Biochemist: The target is the flagellar transcriptional activator FlhD from Betaproteobacteria.

Target sequence: MGKLELSQVQIANLNMLILIAECAKHDNAIACSRFGLDADQAEFLASLDLQDILSLVTHLGDECLFPPRADLVQVLAWPPQLAGALLMVHPAQAARPVRPACPVDGSALP

Starting binder: MSEDDDFNFSLEQLRRQIRAFDIFLELFRRDLRAYREALRRAGGGSEELRRIIRFLEYIIRRLQENRRVFEEMYERQEAEEEEEQ

Backbone model:
């Protein structure tokens, strides 16, 4: 009986999928807006229970399901107080963290 | 449900995942406290704040349940390794 060890990439995938799936089960529209999903993606993720997610993560290997946005380094180099305004000019692609990493919701905008 | 026995994780992997849940739970509980205070300051009349609070309460409950599943796996694996020694 072998013991399973998840890589750091698999652990990241697992935690993102758990959070996204629980959010999508609660409110499809919120999951779409927070995680950059379309409605079909959110509906599929809402259908997954914990066992489904564990099976998916263990069989996907080291493939990162949530790659960084193409301009990640530029975003991280921005002054934190300006990041929200600058992100409005450069909308992100579909890759999302568990929570938005930048203050796009206006709380950091002057 | 019964498929929990299909995943024989090491104790270290299970501990890592339990720690991850604890981190997420603390962040959501911190948010929940902040939104409850904001609702109190608004006199209880904000439907938007009530929606956010219900969402946070739901997520905290679900993550606690998921954490409990991993805690049970940890206890089973710990007992199994004691028998093997």
């Amino acid at each position: 009986m072998g013991k399973l060890e998840l890589s750091q990439v698999q652990i990241a995938n697992l935690n993102m999928l758990i959070l996204i799936a629980e959010c999508a089960k609660h409110d499809n529209a919120i999951a779409c807006s927070r995680f950059g999903l379309d409605a079909d993606q959110a509906e599929f993720l809402a259908s997954l229970d914990l066992q489904d997610i564990l099976s998916l993560v263990t069989h996907l290997g080291d493939e990162c399901l949530f790659p960084p946005r193409a301009d990640l380094v530029q975003v991280l180099a921005w002054p934190p107080q300006l990041a929200g305004a600058l992100l409005m000019v450069h909308p992100a692609q579909a890759a999302r963290p568990v929570r938005p990493a930048c203050p796009v919701d206006g709380s950091a905008l002057p | 449900m019964s498929e929990d026995d299909d995943f024989n994780f090491s104790l270290e992997q299970l501990r890592r995942q339990i720690r991850a849940f604890d981190i997420f739970l603390e962040l959501f509980r911190r948010d929940l406290r902040a939104y409850r205070e904001a609702l109190r300051r608004a006199g209880g009349g904000s439907e938007e704040l009530r929606r956010i609070i219900r969402f946070l309460e739901y997520i905290i409950r679900r993550l606690q349940e998921n954490r409990r599943v991993f805690e049970e796996m940890y206890e089973r694996q710990e007992a199994e390794e004691e028998e093997e020694q």

Structural biologist: All structures and outcomes here are computed predictions, not measurements.

Biochemist: What comes of changing the binder's phenylalanine 28 to isoleucine in helix 1 and arginine 62 to methionine in helix 2?

Structural biologist: The pair is predicted to be harmful. Neither this variant nor the starting binder is placed reliably on the target, so contacts offer no explanation, and neither mutation can be blamed alone.

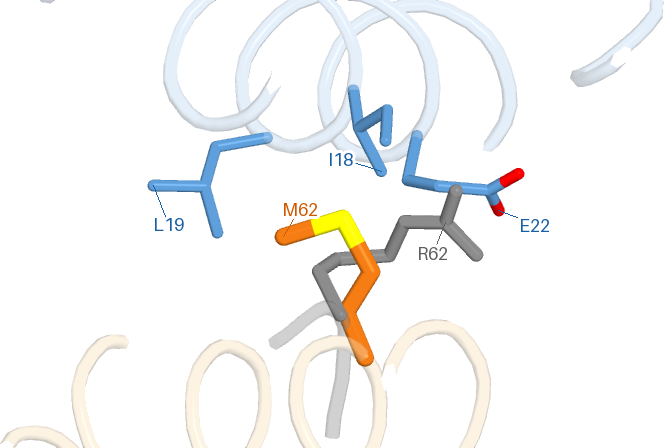
Arginine 62 to methionine near target Ile18, Leu19 and Glu22 (blue), with the old binder overlaid on the new pose, old side chain gray and new orange. In every panel, a dashed line is a polar contact in that particular model; a bond that most other predictions lack is treated as absent in the text.

Biochemist: And serine 10 to valine, in the binder's opening loop?

Structural biologist: Harmful, by the prediction. A small hydroxyl side chain becomes branched and hydrophobic, but the docking is too uncertain to say why that matters.

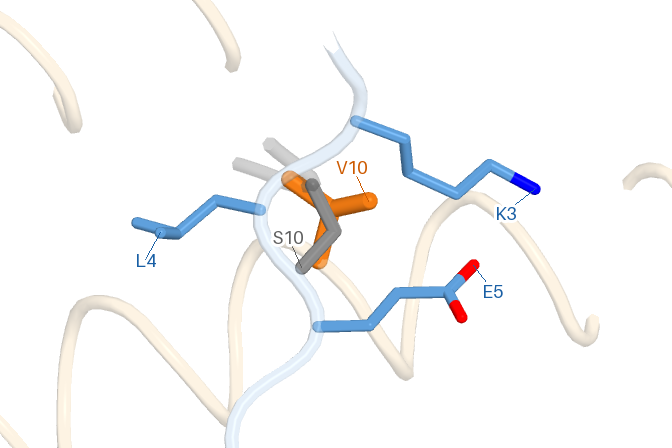
Serine 10 to valine, beside target Lys3, Leu4 and Glu5.

Biochemist: What about arginine 62 to threonine alone?

Structural biologist: This step is also predicted to be harmful. Threonine removes a positive charge and generally suits helices less well, though there is no dependable pose to support either explanation.

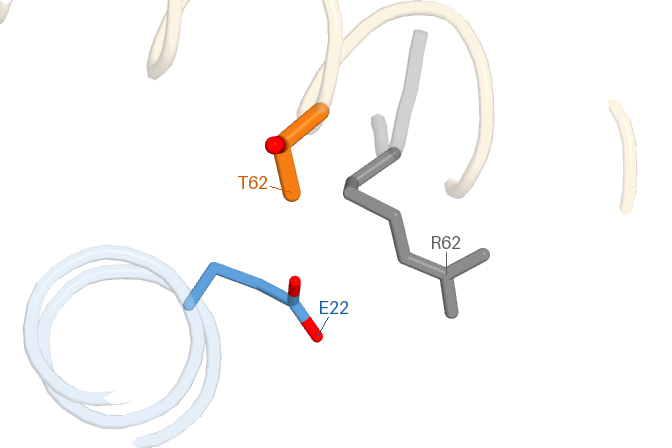
Arginine 62 to threonine, with target Glu22.

Biochemist: Phenylalanine 9 to serine, in the loop?

Structural biologist: It comes out as harmful. The loop gives up a large hydrophobic ring, with no trustworthy contacts to show the consequences.

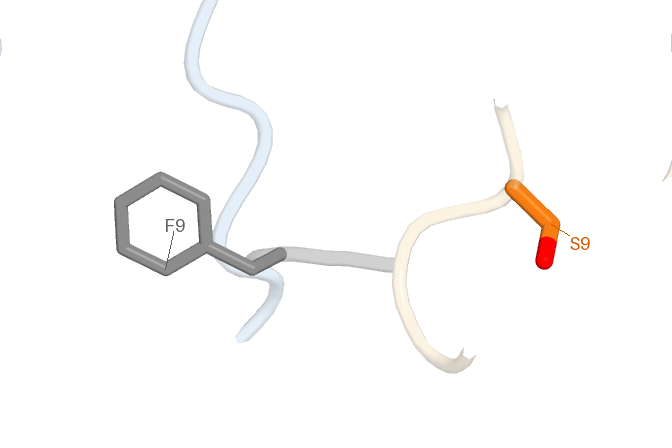
Phenylalanine 9 to serine, with the old binder overlaid and no target residue near enough to draw.

Biochemist: How does serine 10 to glutamine fare?

Structural biologist: Like valine, it is predicted to be harmful. Both are larger than serine, so size may matter, but the binder's placement remains unsettled.

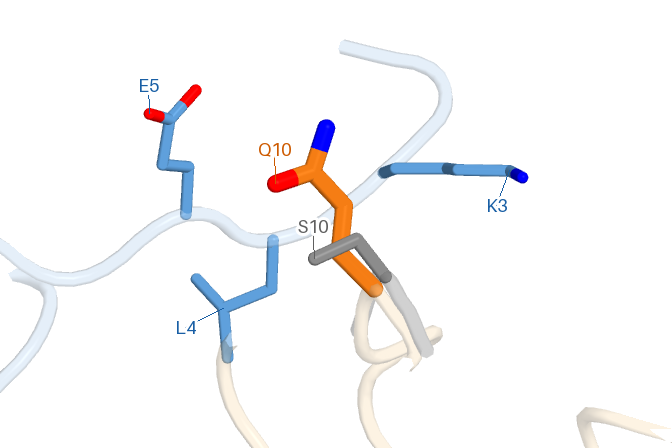
Serine 10 to glutamine, near target Lys3, Leu4 and Glu5.

Biochemist: And phenylalanine 55 to leucine, in helix 2?

Structural biologist: The smaller hydrophobic side chain is predicted to be harmful, again without a reliable pose to explain it. The starting binder remains the running best.

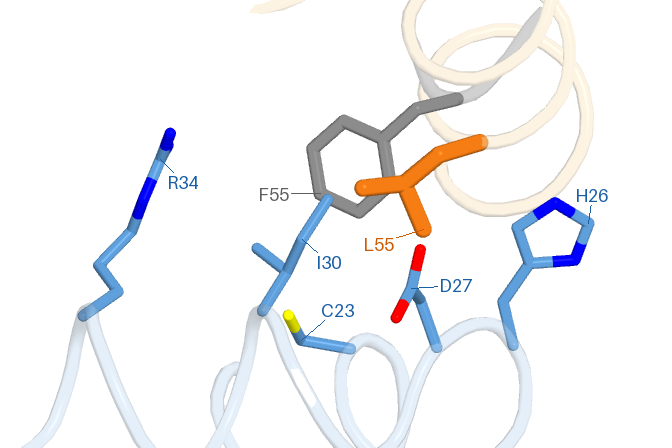
Phenylalanine 55 to leucine, among target Cys23, His26, Asp27, Ile30 and Arg34.

Biochemist: What does asparagine 66 to histidine do, further along that helix?

Structural biologist: It is predicted to be helpful and becomes the running best. The binder now has a credible pose, with its His66 lying against target Glu22 and hydrogen bonding to it. A ring offering both a flat surface and a hydrogen bond donor plausibly suits that carboxylate side chain.

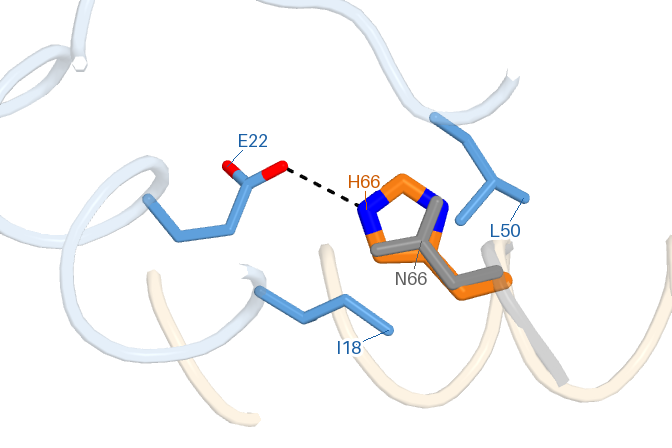
Asparagine 66 to histidine, with target Ile18, Glu22 and Leu50.

Biochemist: On that design, what about tyrosine 58 to leucine, also in helix 2?

Structural biologist: The prediction is that it's harmful. Binder Tyr58 hydrogen bonds to target Glu22 and rests against both Glu22 and His26. Leucine's side chain cannot make that bond, which may be why the pose becomes uncertain again.

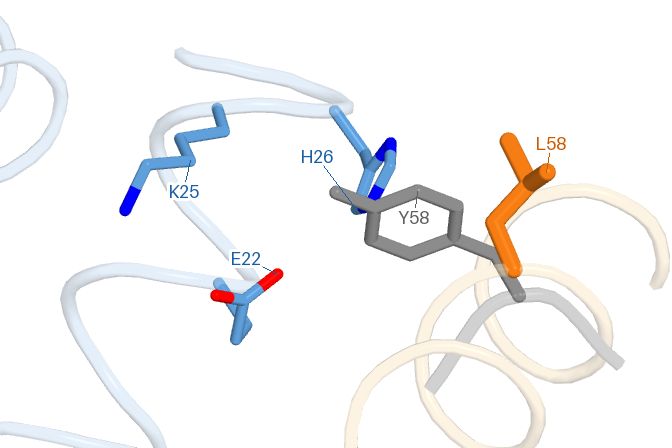
Tyrosine 58 to leucine, near target Glu22, Lys25 and His26.

Biochemist: And tyrosine 58 to glutamine?

Structural biologist: Also predicted to be harmful, so tyrosine stays. Glutamine touches and hydrogen bonds to target His26 but loses Glu22, and a new contact between binder Phe7 and target Thr58 does not compensate. I infer that this position prefers a polar ring that reaches both target residues.

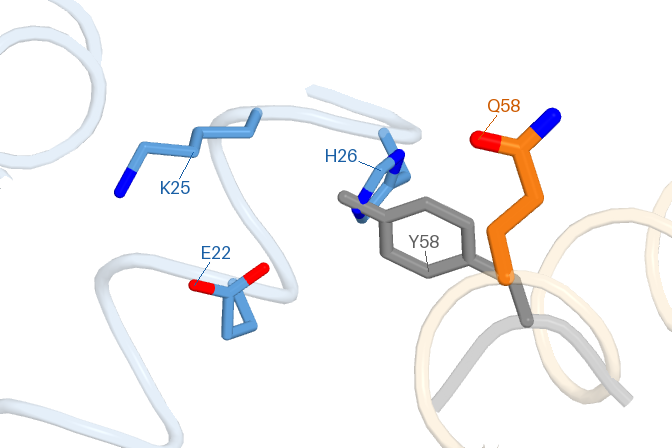
Tyrosine 58 to glutamine, near target Glu22, Lys25 and His26.

Biochemist: What happens with glutamine 13 to threonine, in helix 1?

Structural biologist: This mutation is predicted to be very helpful, and it is carried forward. Glutamine only leans on target Leu6. Threonine keeps that contact and adds hydrogen bonds to target Glu5 and the Leu6 backbone, while binder Gln17 gains contact with target Leu14. The shorter side chain seems to hold its hydroxyl at a suitable distance from the target's N-terminal loop.

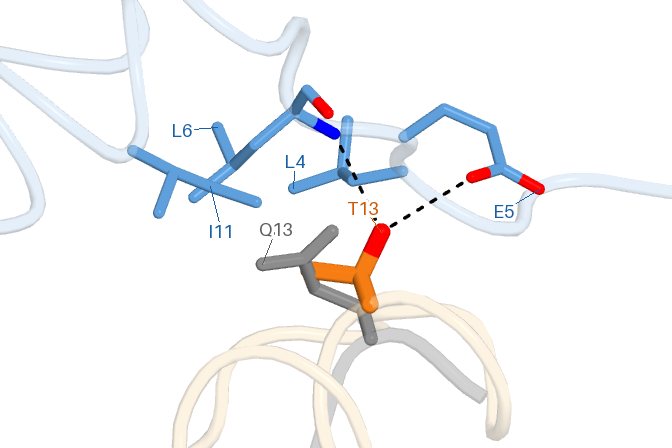
Glutamine 13 to threonine, with target Leu4, Glu5, Leu6 and Ile11.

Biochemist: How about glutamine 17 to serine in helix 1, together with histidine 66 to lysine?

Structural biologist: That step is predicted to be very harmful and is dropped. Beforehand, binder Gln17 touches target Leu14 and hydrogen bonds to Asn15, while binder His66 bonds to target Glu22 and touches Leu50. Afterward, no convincing pose remains. Serine may be too short, or lysine too flexible despite its complementary charge, but their effects cannot be separated.

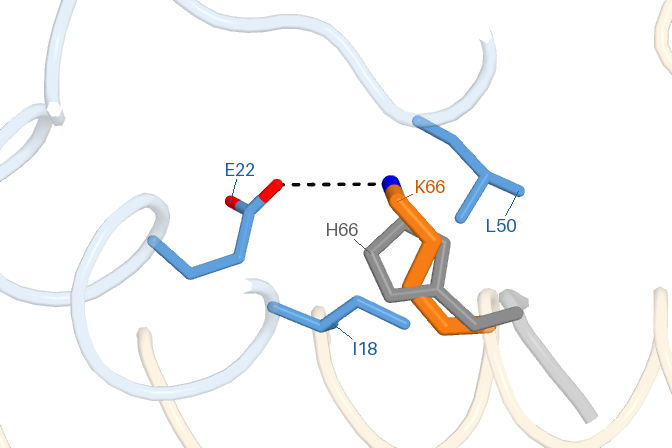
Histidine 66 to lysine, with target Ile18, Glu22 and Leu50.

Biochemist: And tyrosine 58 to histidine with its neighbor, isoleucine 59 to methionine?

Structural biologist: Together they are predicted to be helpful, and both join the running best. Binder His58 stays against target His26 and hydrogen bonds to Glu22, now through that residue's backbone. Where isoleucine meets only target Glu22, methionine also reaches Leu19 and Cys23. Its longer, flexible chain may fill that patch better, although the credit belongs to the pair.

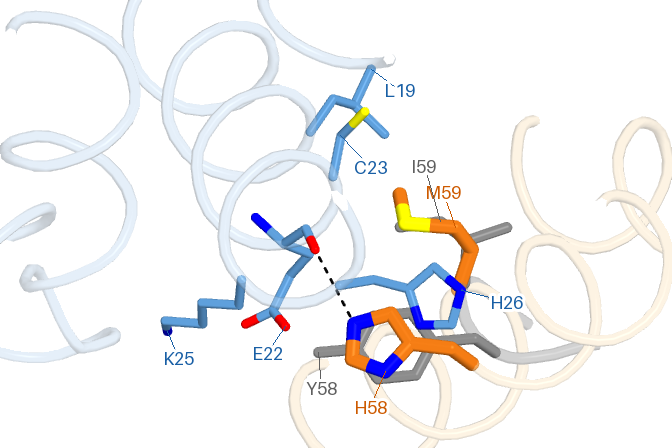
Tyrosine 58 to histidine and isoleucine 59 to methionine, with target Leu19, Glu22, Cys23, Lys25 and His26.

Biochemist: Glutamine 77 to arginine, late in helix 2?

Structural biologist: Predicted to be harmless, with no real gain, so it isn't kept. Either side chain lies against target Lys3, and arginine cannot form a salt bridge with another positive residue. Binder Ser10 gains contact with that lysine, while binder Phe55 and Met59 lose target Ile30 and Cys23, respectively.

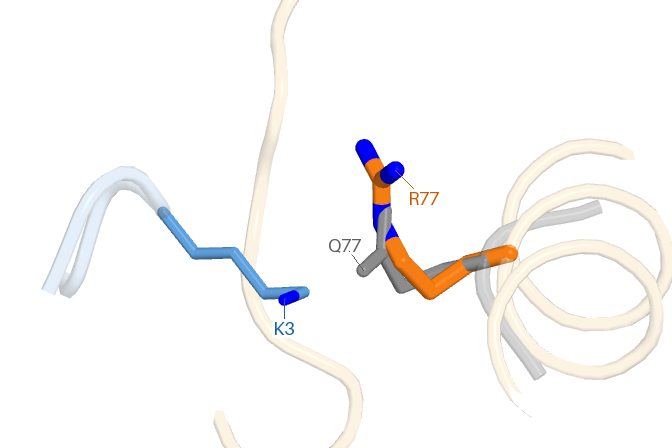
Glutamine 77 to arginine, beside target Lys3.

Biochemist: What about phenylalanine 55 to valine?

Structural biologist: It comes out as harmless, leaving the running best unchanged. The ring spans target Cys23, His26, Ile30 and Arg34, whereas valine reaches only His26. That extra coverage appears dispensable here. The contacts don't explain why leucine fares worse in the starting binder.

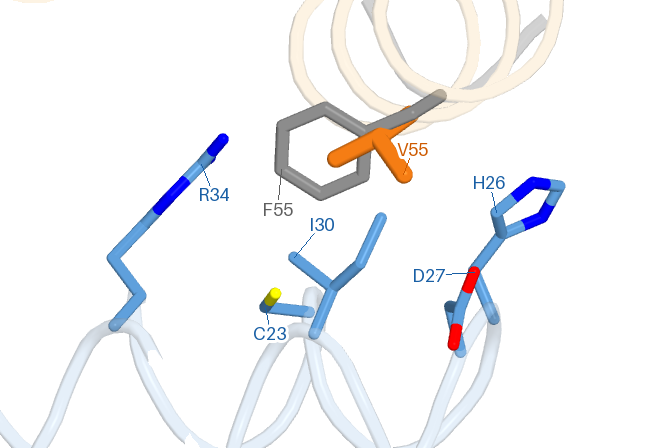
Phenylalanine 55 to valine, among target Cys23, His26, Asp27, Ile30 and Arg34.

Biochemist: And methionine 59 to histidine?

Structural biologist: That is predicted to be harmful, so methionine stays. Histidine still touches target Glu22 and Cys23 and adds a hydrogen bond to the Cys23 backbone, while binder His58 gains one to Glu22. However, binder positions 59 and 63 both lose target Leu19, and binder His66 no longer packs against Glu22. Hydrophobic coverage of Leu19 may be worth more than the added bonds.

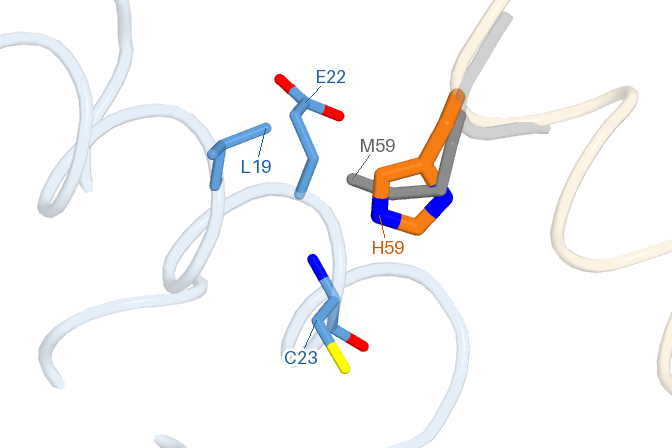
Methionine 59 to histidine, with target Leu19, Glu22 and Cys23.

Biochemist: How does phenylalanine 24 to methionine do, in helix 1?

Structural biologist: The mutation is predicted to be harmless, but no improvement, and is left out. Methionine loses the ring's contact with target Asn15, and binder His66 loses its packing against target Glu22. Position 24 still covers target Leu19, perhaps the more important contact.

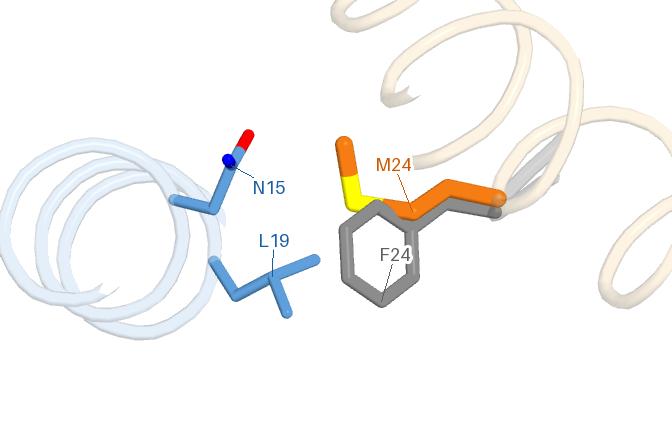
Phenylalanine 24 to methionine, beside target Asn15 and Leu19.

Biochemist: Which design is best overall?

Structural biologist: The one carrying Thr13, His58, Met59 and His66, which is predicted to be far better than the start and has a confidently modelled interface.

Its sequence: MSEDDDFNFSLETLRRQIRAFDIFLELFRRDLRAYREALRRAGGGSEELRRIIRFLEHMIRRLQEHRRVFEEMYERQEAEEEEEQ

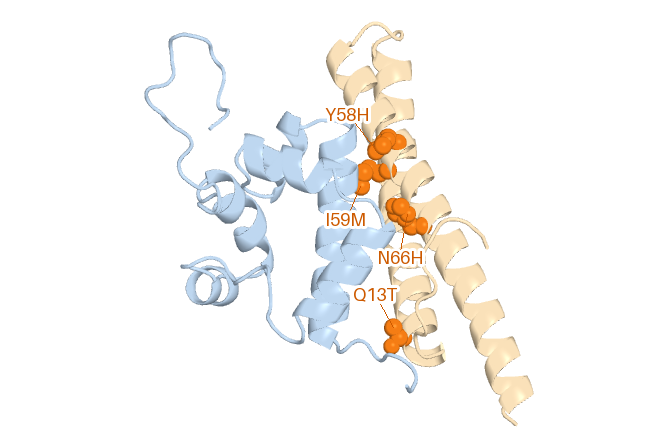
The whole complex, target pale blue and binder pale orange, with side chains that differ from the start as orange spheres.

Biochemist: So what does this target want from a binder?

Structural biologist: The predictions favor hydrogen bonding on either side of a hydrophobic patch. On one side, a short hydroxyl side chain at binder position 13 engages target Glu5 and Leu6. On the other, polar rings at binder positions 58 and 66 bond to target Glu22, which also forms a salt bridge with binder Arg62. Between them, binder Phe24, Phe28, Met59 and Leu63 cover target Leu19, and binder Gln17 reaches target Leu14 and Asn15. In the binder's loop, Asn8 and Ser10 pair backbone to backbone with target Leu4, while Phe9 sits among the target's leucines.

Binder positions 24 and 55 tolerate methionine and valine, respectively, and 77 accepts arginine. The predictions disfavor losing the polar ring at 58, trading hydrophobic reach for hydrogen bonds at 59, and combining serine at 17 with lysine at 66.